# Mutating a nanobody against a flavin reductase family protein

The target is a flavin reductase family protein from Burkholderiales, possibly a single domain of it: MMAPTTVLEYKHENASAQDVAQQIEQQIAQQVAQQIDPQLRTRFVEAMGLNATSVNVITTAGKSGRFGLTVSAFNSVSADPPTLLVCINRRSPACGAILRNEKFAVNILNRAQRHISDTFAGRPTCGEAFDFSCCEWADGITGIPVIKDAVASFECQVEAVHDIGSHTVFIGRAVAVEKSDQQPLMYSRRGYSHLSP

The starting nanobody, numbered sequentially like the target: QVQLVESGGGLVQAGGSLRLSCAASRSVSNILLMGWYRQAPGKQRELVADITRGGSTYYADSVKGRFTIARDNAKNTAYLQMNSLKPEDTAVYYCNAVRGTGRFSQLWGQGTQVTVSS

Every structure and binding effect described here is a computational prediction, not a measurement.

## L32Y

The binder's L32, in CDR1, packs against the target's L99, V161 and D163. The L32Y variant is predicted to bind worse than the starting design, which remains our baseline. It has no reliable pose, so we can only guess that the larger ring fits poorly in this setting.

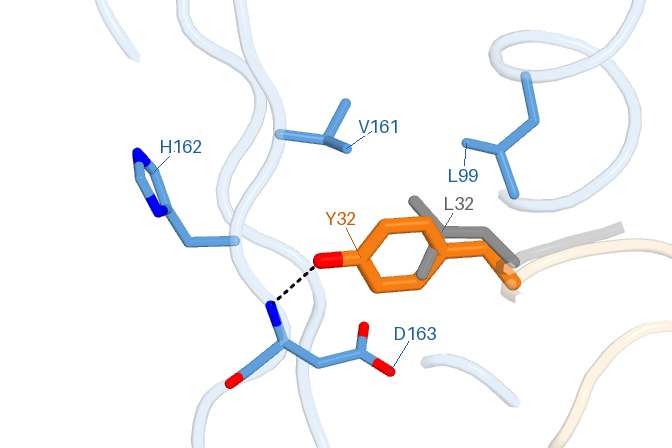
L32Y near the target's L99, V161, H162 and D163, with the old side chain in gray, the new one in orange and target residues in blue. These views use one predicted model apiece and draw its polar contacts as dashes; only those that persist from model to model count as bonds in the text.

## D50M

In CDR2, the binder's D50 forms a salt bridge with the target's R100. With D50M in place, the binder is predicted to underperform the baseline, and its position becomes uncertain. Methionine is uncharged, so losing the arginine's partner is the likely cost.

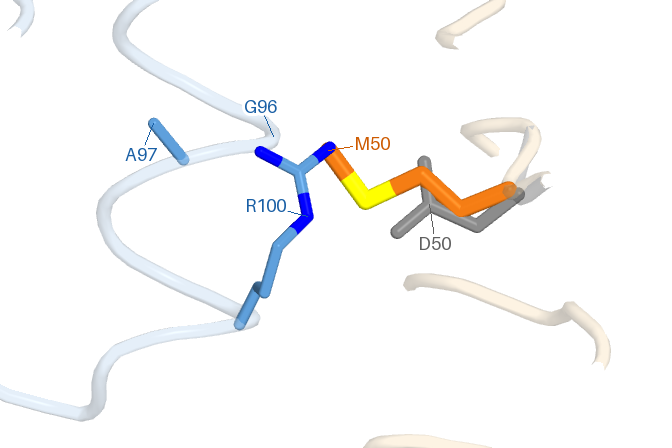
D50M laid onto the earlier design's pose, beside the target's G96, A97 and R100.

## F104M

F104, in the binder's CDR3, rests on the target's L99, E102, V158 and V161. Following F104M, predicted binding is greatly enhanced, and this variant becomes the baseline.

Methionine keeps those contacts except L99, which the binder's V98 picks up. The binder's G102 also gains a backbone-to-backbone hydrogen bond with the target's V161. A flexible side chain may let the loop settle against the target's strand while still covering its hydrophobic valines.

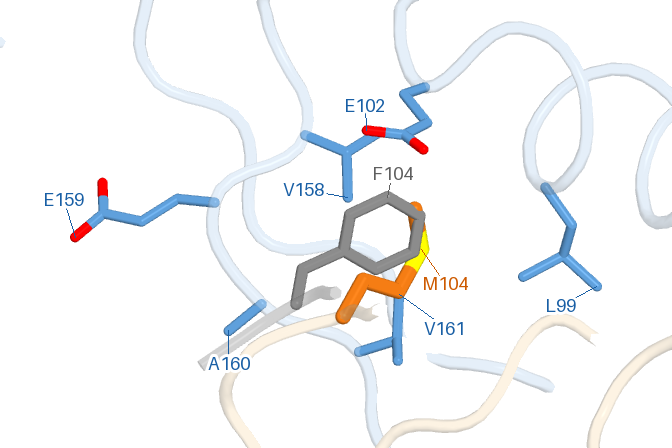
F104M with the target's L99, E102, V158, E159, A160 and V161.

## L32I, T101D and G102L

The binder's L32 sits on the target's L99, V161 and D163. In CDR3, T101 grazes the target's V161 and H162, and G102 makes the backbone bond to V161. The predicted outcome is a large loss of binding, with no dependable pose. Replacing glycine could disturb the backbone pairing, but any of these mutations might be responsible.

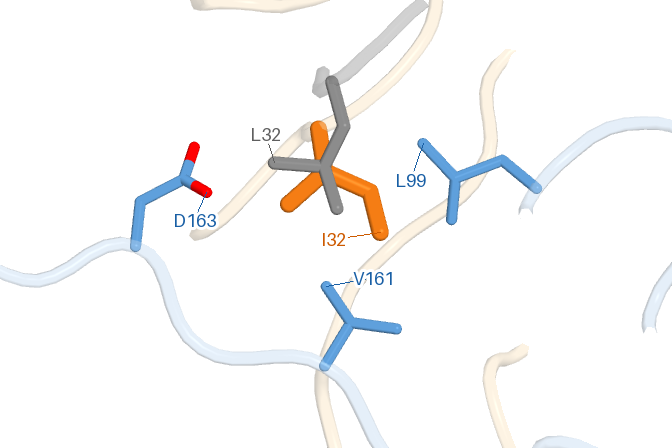
L32I with the target's L99, V161 and D163.

## L33F and M104T

L33, in the binder's CDR1, packs against the target's L99 and R100, while M104 covers the target's E102, V158 and V161. At a glance, this pair seems to hurt predicted binding badly. No convincing pose emerges. Phenylalanine may crowd the helix, or threonine may be too short to replace methionine.

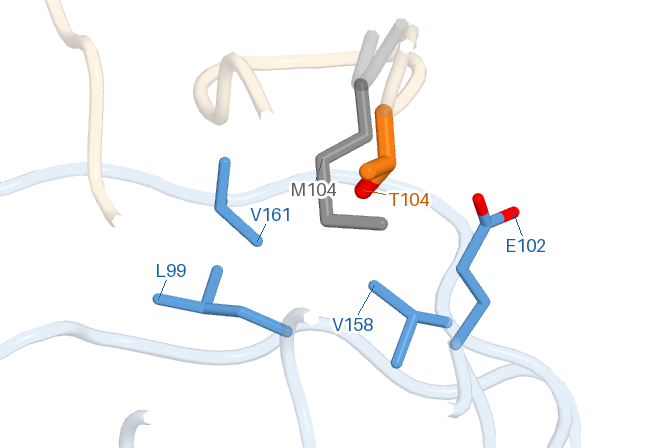
M104T laid onto the earlier design's pose, with the target's L99, E102, V158 and V161.

## L33I, V98I and M104F

The binder's L33 and V98 both touch the target's L99, with L33 also reaching R100. M104 lies on the target's E102, V158 and V161. This variant is predicted to bind far worse and cannot be placed reliably. It undoes the helpful F104M, which probably contributes, though the isoleucines may matter too.

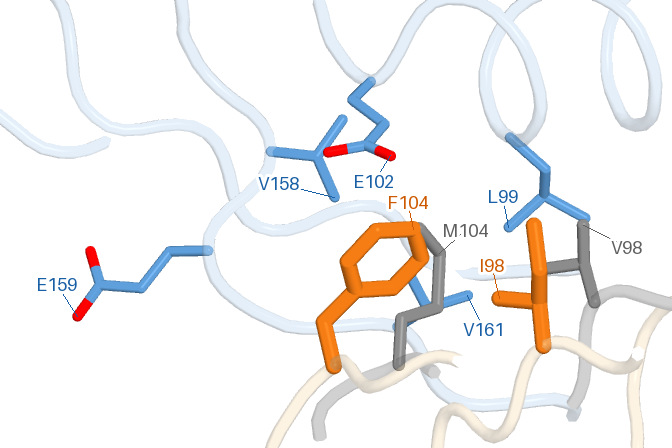
M104F and V98I with the target's L99, E102, V158, E159 and V161.

## L32Y alongside M104

Tyrosine again replaces the binder's L32 against the target's L99, V161 and D163, now on the baseline carrying M104. With L32Y in place, the binder falls far behind in predicted binding.

Y32 keeps leucine's contacts and hydrogen-bonds to the backbone of V161, while the binder's M104 reaches the target's L99. These added contacts do not explain the loss.

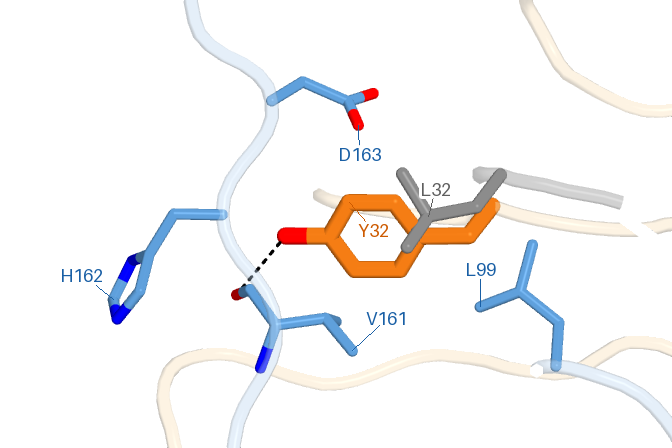
L32Y with the target's L99, V161, H162 and D163.

## R53S and Q106R

The binder's R53, in CDR2, forms a salt bridge with the target's D163, and Q106, in CDR3, hydrogen-bonds to the target's E102. Following both mutations, predicted binding is enhanced, giving a new baseline.

S53 hydrogen-bonds to the target's R90 and D163. R106 forms a salt bridge with E102 and hydrogen-bonds to the backbone of the target's L99 and R100. Meanwhile, the binder's S56 loses a hydrogen bond to the target's R91 backbone, and V98 eases off L99. Serine may suit the nearby R90 better than another positive charge, and arginine complements E102, but neither mutation can be credited alone.

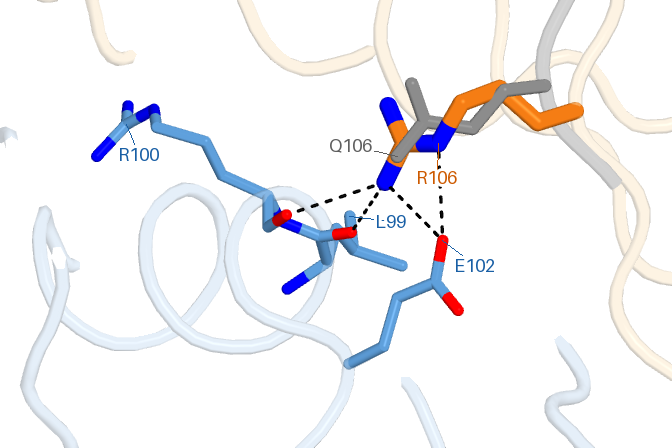
Q106R with the target's L99, R100 and E102.

## S53A

S53A removes the hydroxyl through which the binder's S53 bonds to the target's R90 and D163. The outcome is a predicted loss of binding, so serine stays. Alanine makes no lasting contact, suggesting that those hydrogen bonds matter and small size alone is not enough.

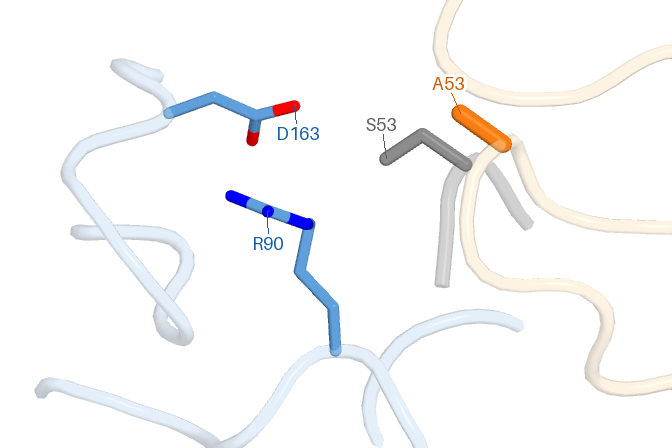
S53A with the target's R90 and D163.

## L32H, L33W and Y58V

The binder's L32 touches the target's L99, V161 and D163, and L33 touches L99 and R100. Y58, in CDR2, lies against the target's S64 and R100. On a quick look, this combination seems very harmful to predicted binding.

H32 adds a hydrogen bond to D163 and W33 extends to the target's G96, but V58 leaves S64 and scarcely reaches R100. Losing the aromatic cover at 58 may outweigh the additions, or tryptophan may fit awkwardly.

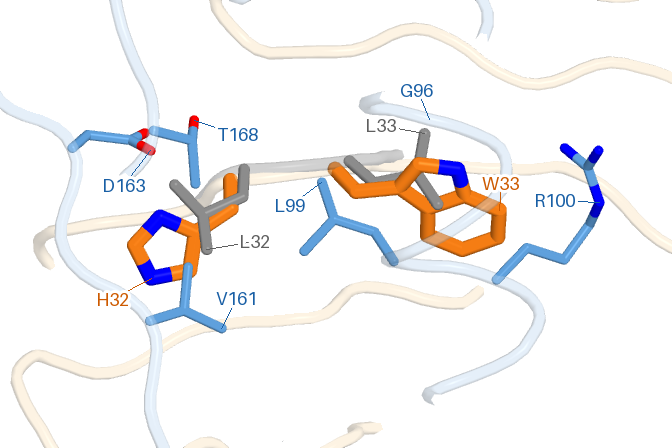
L32H and L33W with the target's G96, L99, R100, V161, D163 and T168.

## S56I and M104F

The binder's S56, in CDR2, touches the target's R91, and M104 packs against the target's E102, V158 and V161. This variant's modelled interface binds worse than the baseline's.

I56 still touches R91, F104 adds the target's A160, and the binder's T101 gains a backbone bond with V161. However, the binder's T52 loses its hydrogen bond to the target's R90 backbone. The result fits the earlier preference for methionine at 104, though S56I could share the blame.

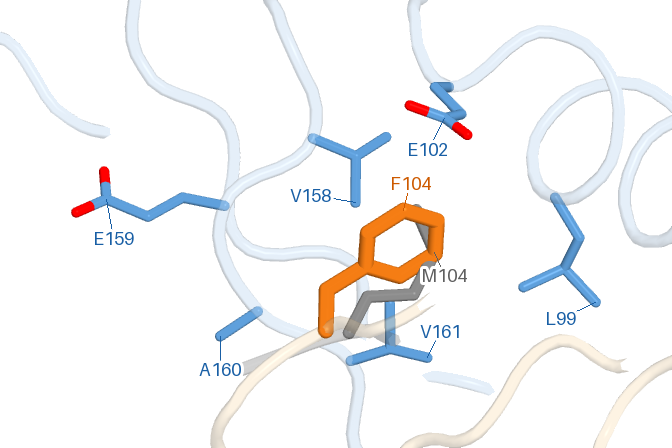
M104F with the target's L99, E102, V158, E159, A160 and V161.

## V98F

At the base of CDR3, the binder's V98 now only brushes the target's L99. With V98F in place, the binder is expected to underperform the baseline by a wide margin.

The ring packs against the target's L99, E102 and V161. The binder's M104 shifts from E102 toward E159 and A160, and G102 loses its backbone bond to V161. The extra bulk appears to push the loop out of position.

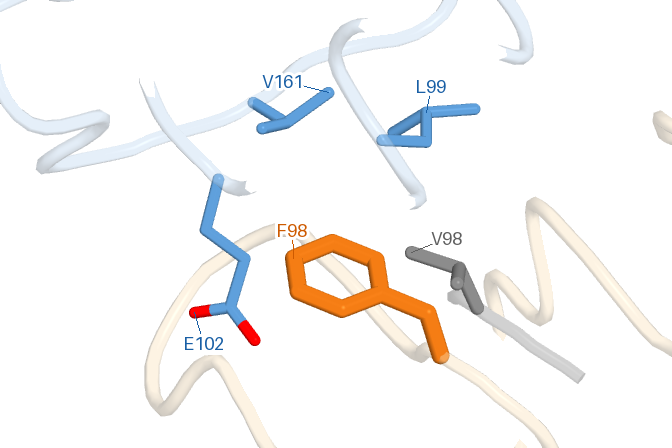
V98F with the target's L99, E102 and V161.

## L32Y, Y58R and R106E

The binder's L32 contacts the target's L99, V161 and D163, and Y58 contacts S64 and R100. R106 pairs with the target's E102 and the backbone of L99 and R100. Following these mutations, predicted binding is sharply reduced, with no trustworthy pose. Repulsion is a plausible cause, since the variant would put arginine beside R100 and glutamate beside E102.

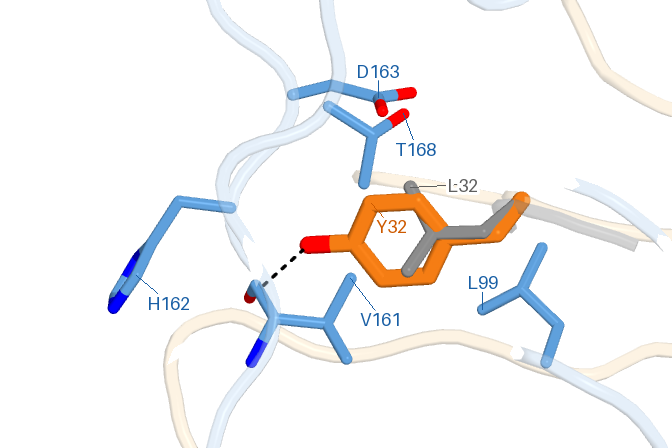
L32Y with the target's L99, V161, H162, D163 and T168.

## L33D, T52Q and R99M

The binder's L33 packs against the target's L99 and R100. T52, in CDR2, bonds to the target's R90 backbone, and R99, in CDR3, skims the target's V161. The computed outcome is a large loss of binding.

D33 keeps only L99, Q52 trades R90 for the target's G96, and M99 stays peripheral. The binder's S53 loses its bond to D163, and R106 its bond to the R100 backbone. New contacts from the binder's D50 to R100 and M104 to the target's E159 backbone do not compensate. A charge against hydrophobic L99 is one likely problem.

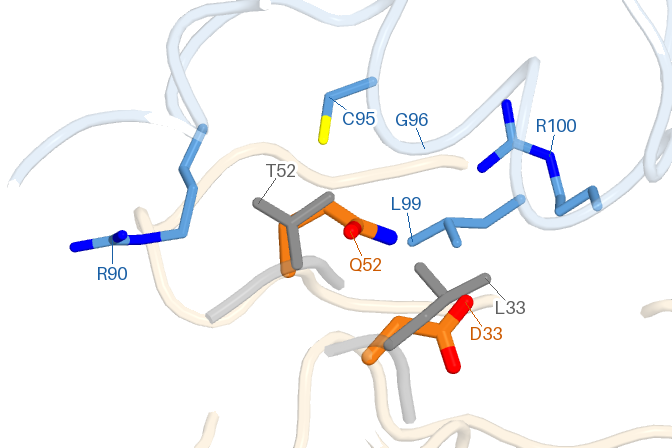
T52Q and L33D with the target's R90, C95, G96, L99 and R100.

## D50Y, G54Y and R106Q

The binder's D50 and R106 form salt bridges with the target's R100 and E102, respectively. G54, in CDR2, lightly touches the target's R90 and R91. At first pass, this set seems to damage predicted binding severely. The pose is uncertain, but removing those charge pairs while adding bulky rings is a reasonable explanation.

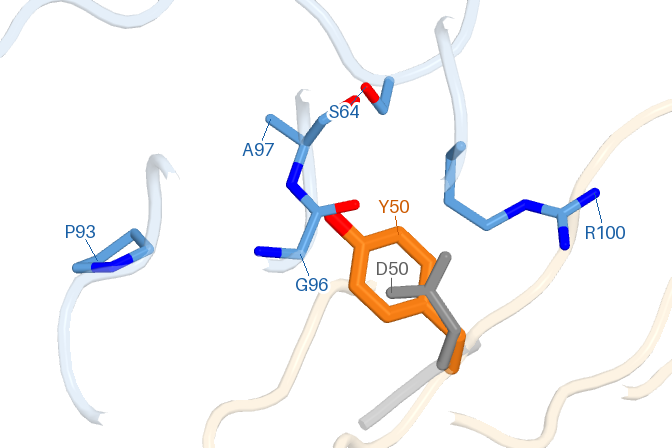
D50Y with the target's S64, P93, G96, A97 and R100.

## L32Y, G54A and T101G

The binder's L32 rests on the target's L99, V161 and D163. G54 has only glancing contact with the target's R90 and R91, as does T101 with V161 and H162. This variant is predicted to bind better and becomes the baseline.

Y32 adds the target's H162 and hydrogen-bonds to the D163 backbone, while A54 packs against R90. The binder's G101 and M104 gain backbone-to-backbone bonds with V161 and E159, respectively, and R106 packs against E102. The binder's T52 loses its bond to R90, and S56 leaves R91.

L32Y alone hurt predicted binding on both earlier baselines, so context seems to matter. Glycine at 101 may make room for the ring and help CDR3 pair with the strand, but no variant isolates that effect.

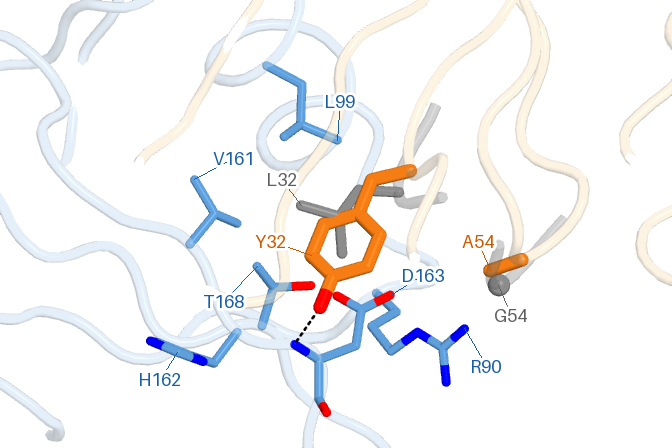
L32Y and G54A with the target's R90, L99, V161, H162, D163 and T168.

## R103P

R103, in the binder's CDR3, makes only faint contact with the target's E159 and A160. With R103P in place, the binder roughly matches the baseline in predicted binding, and the mutation is not kept.

Proline just brushes E159, so the side chain probably contributes little. The binder's G102 loses its backbone bond to V161, perhaps tolerably because G101 also bonds there.

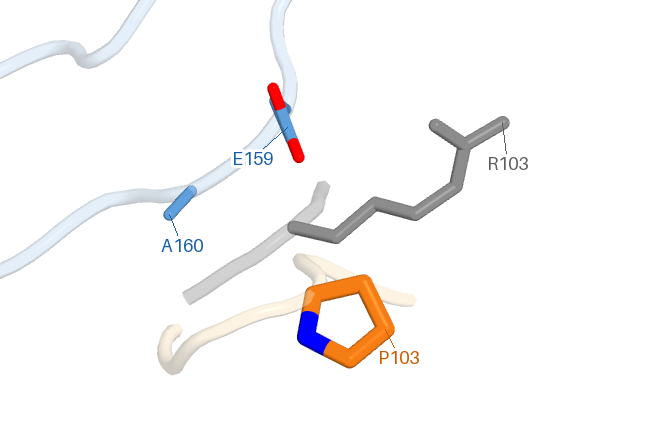
R103P with the target's E159 and A160.

## What this target wants from a binder

The best design carries L32Y, R53S, G54A, T101G, F104M and Q106R. It has a confidently modelled interface and is predicted to bind far better than the start.

Its sequence is: QVQLVESGGGLVQAGGSLRLSCAASRSVSNIYLMGWYRQAPGKQRELVADITSAGSTYYADSVKGRFTIARDNAKNTAYLQMNSLKPEDTAVYYCNAVRGGGRMSRLWGQGTQVTVSS

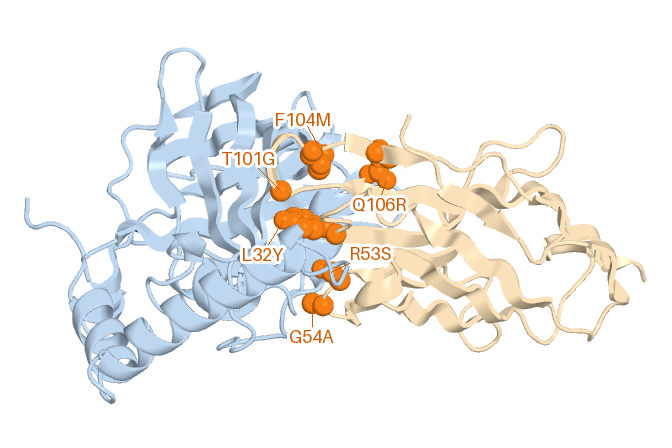
The final complex, with the target in pale blue, the binder in pale orange and side chains that differ from the start as orange spheres.

The predictions favor a CDR3 that pairs its backbone with the target's strand at E159 and V161. Here that means glycines at binder positions 101 and 102, flexible, hydrophobic M104 over the target's V158 and V161, and a modest side chain at 98.

They also favor matching charges, with the binder's D50 facing the target's R100 and R106 facing E102. The binder's L33, Y58 and framework L47 pack around R100, with L33 also covering the target's L99. Position 53 prefers a small hydrogen-bonding side chain between the target's R90 and D163. Tyrosine at 32 appears in a predicted gain only together with A54 and G101.

Avoid removing the salt bridges to R100 and E102, stripping the hydroxyl from 53 or crowding position 98. Be cautious about replacing L33 or Y58, although those were only changed in combinations. Extra contacts alone are a poor guide, since several variants gain them while losing predicted binding.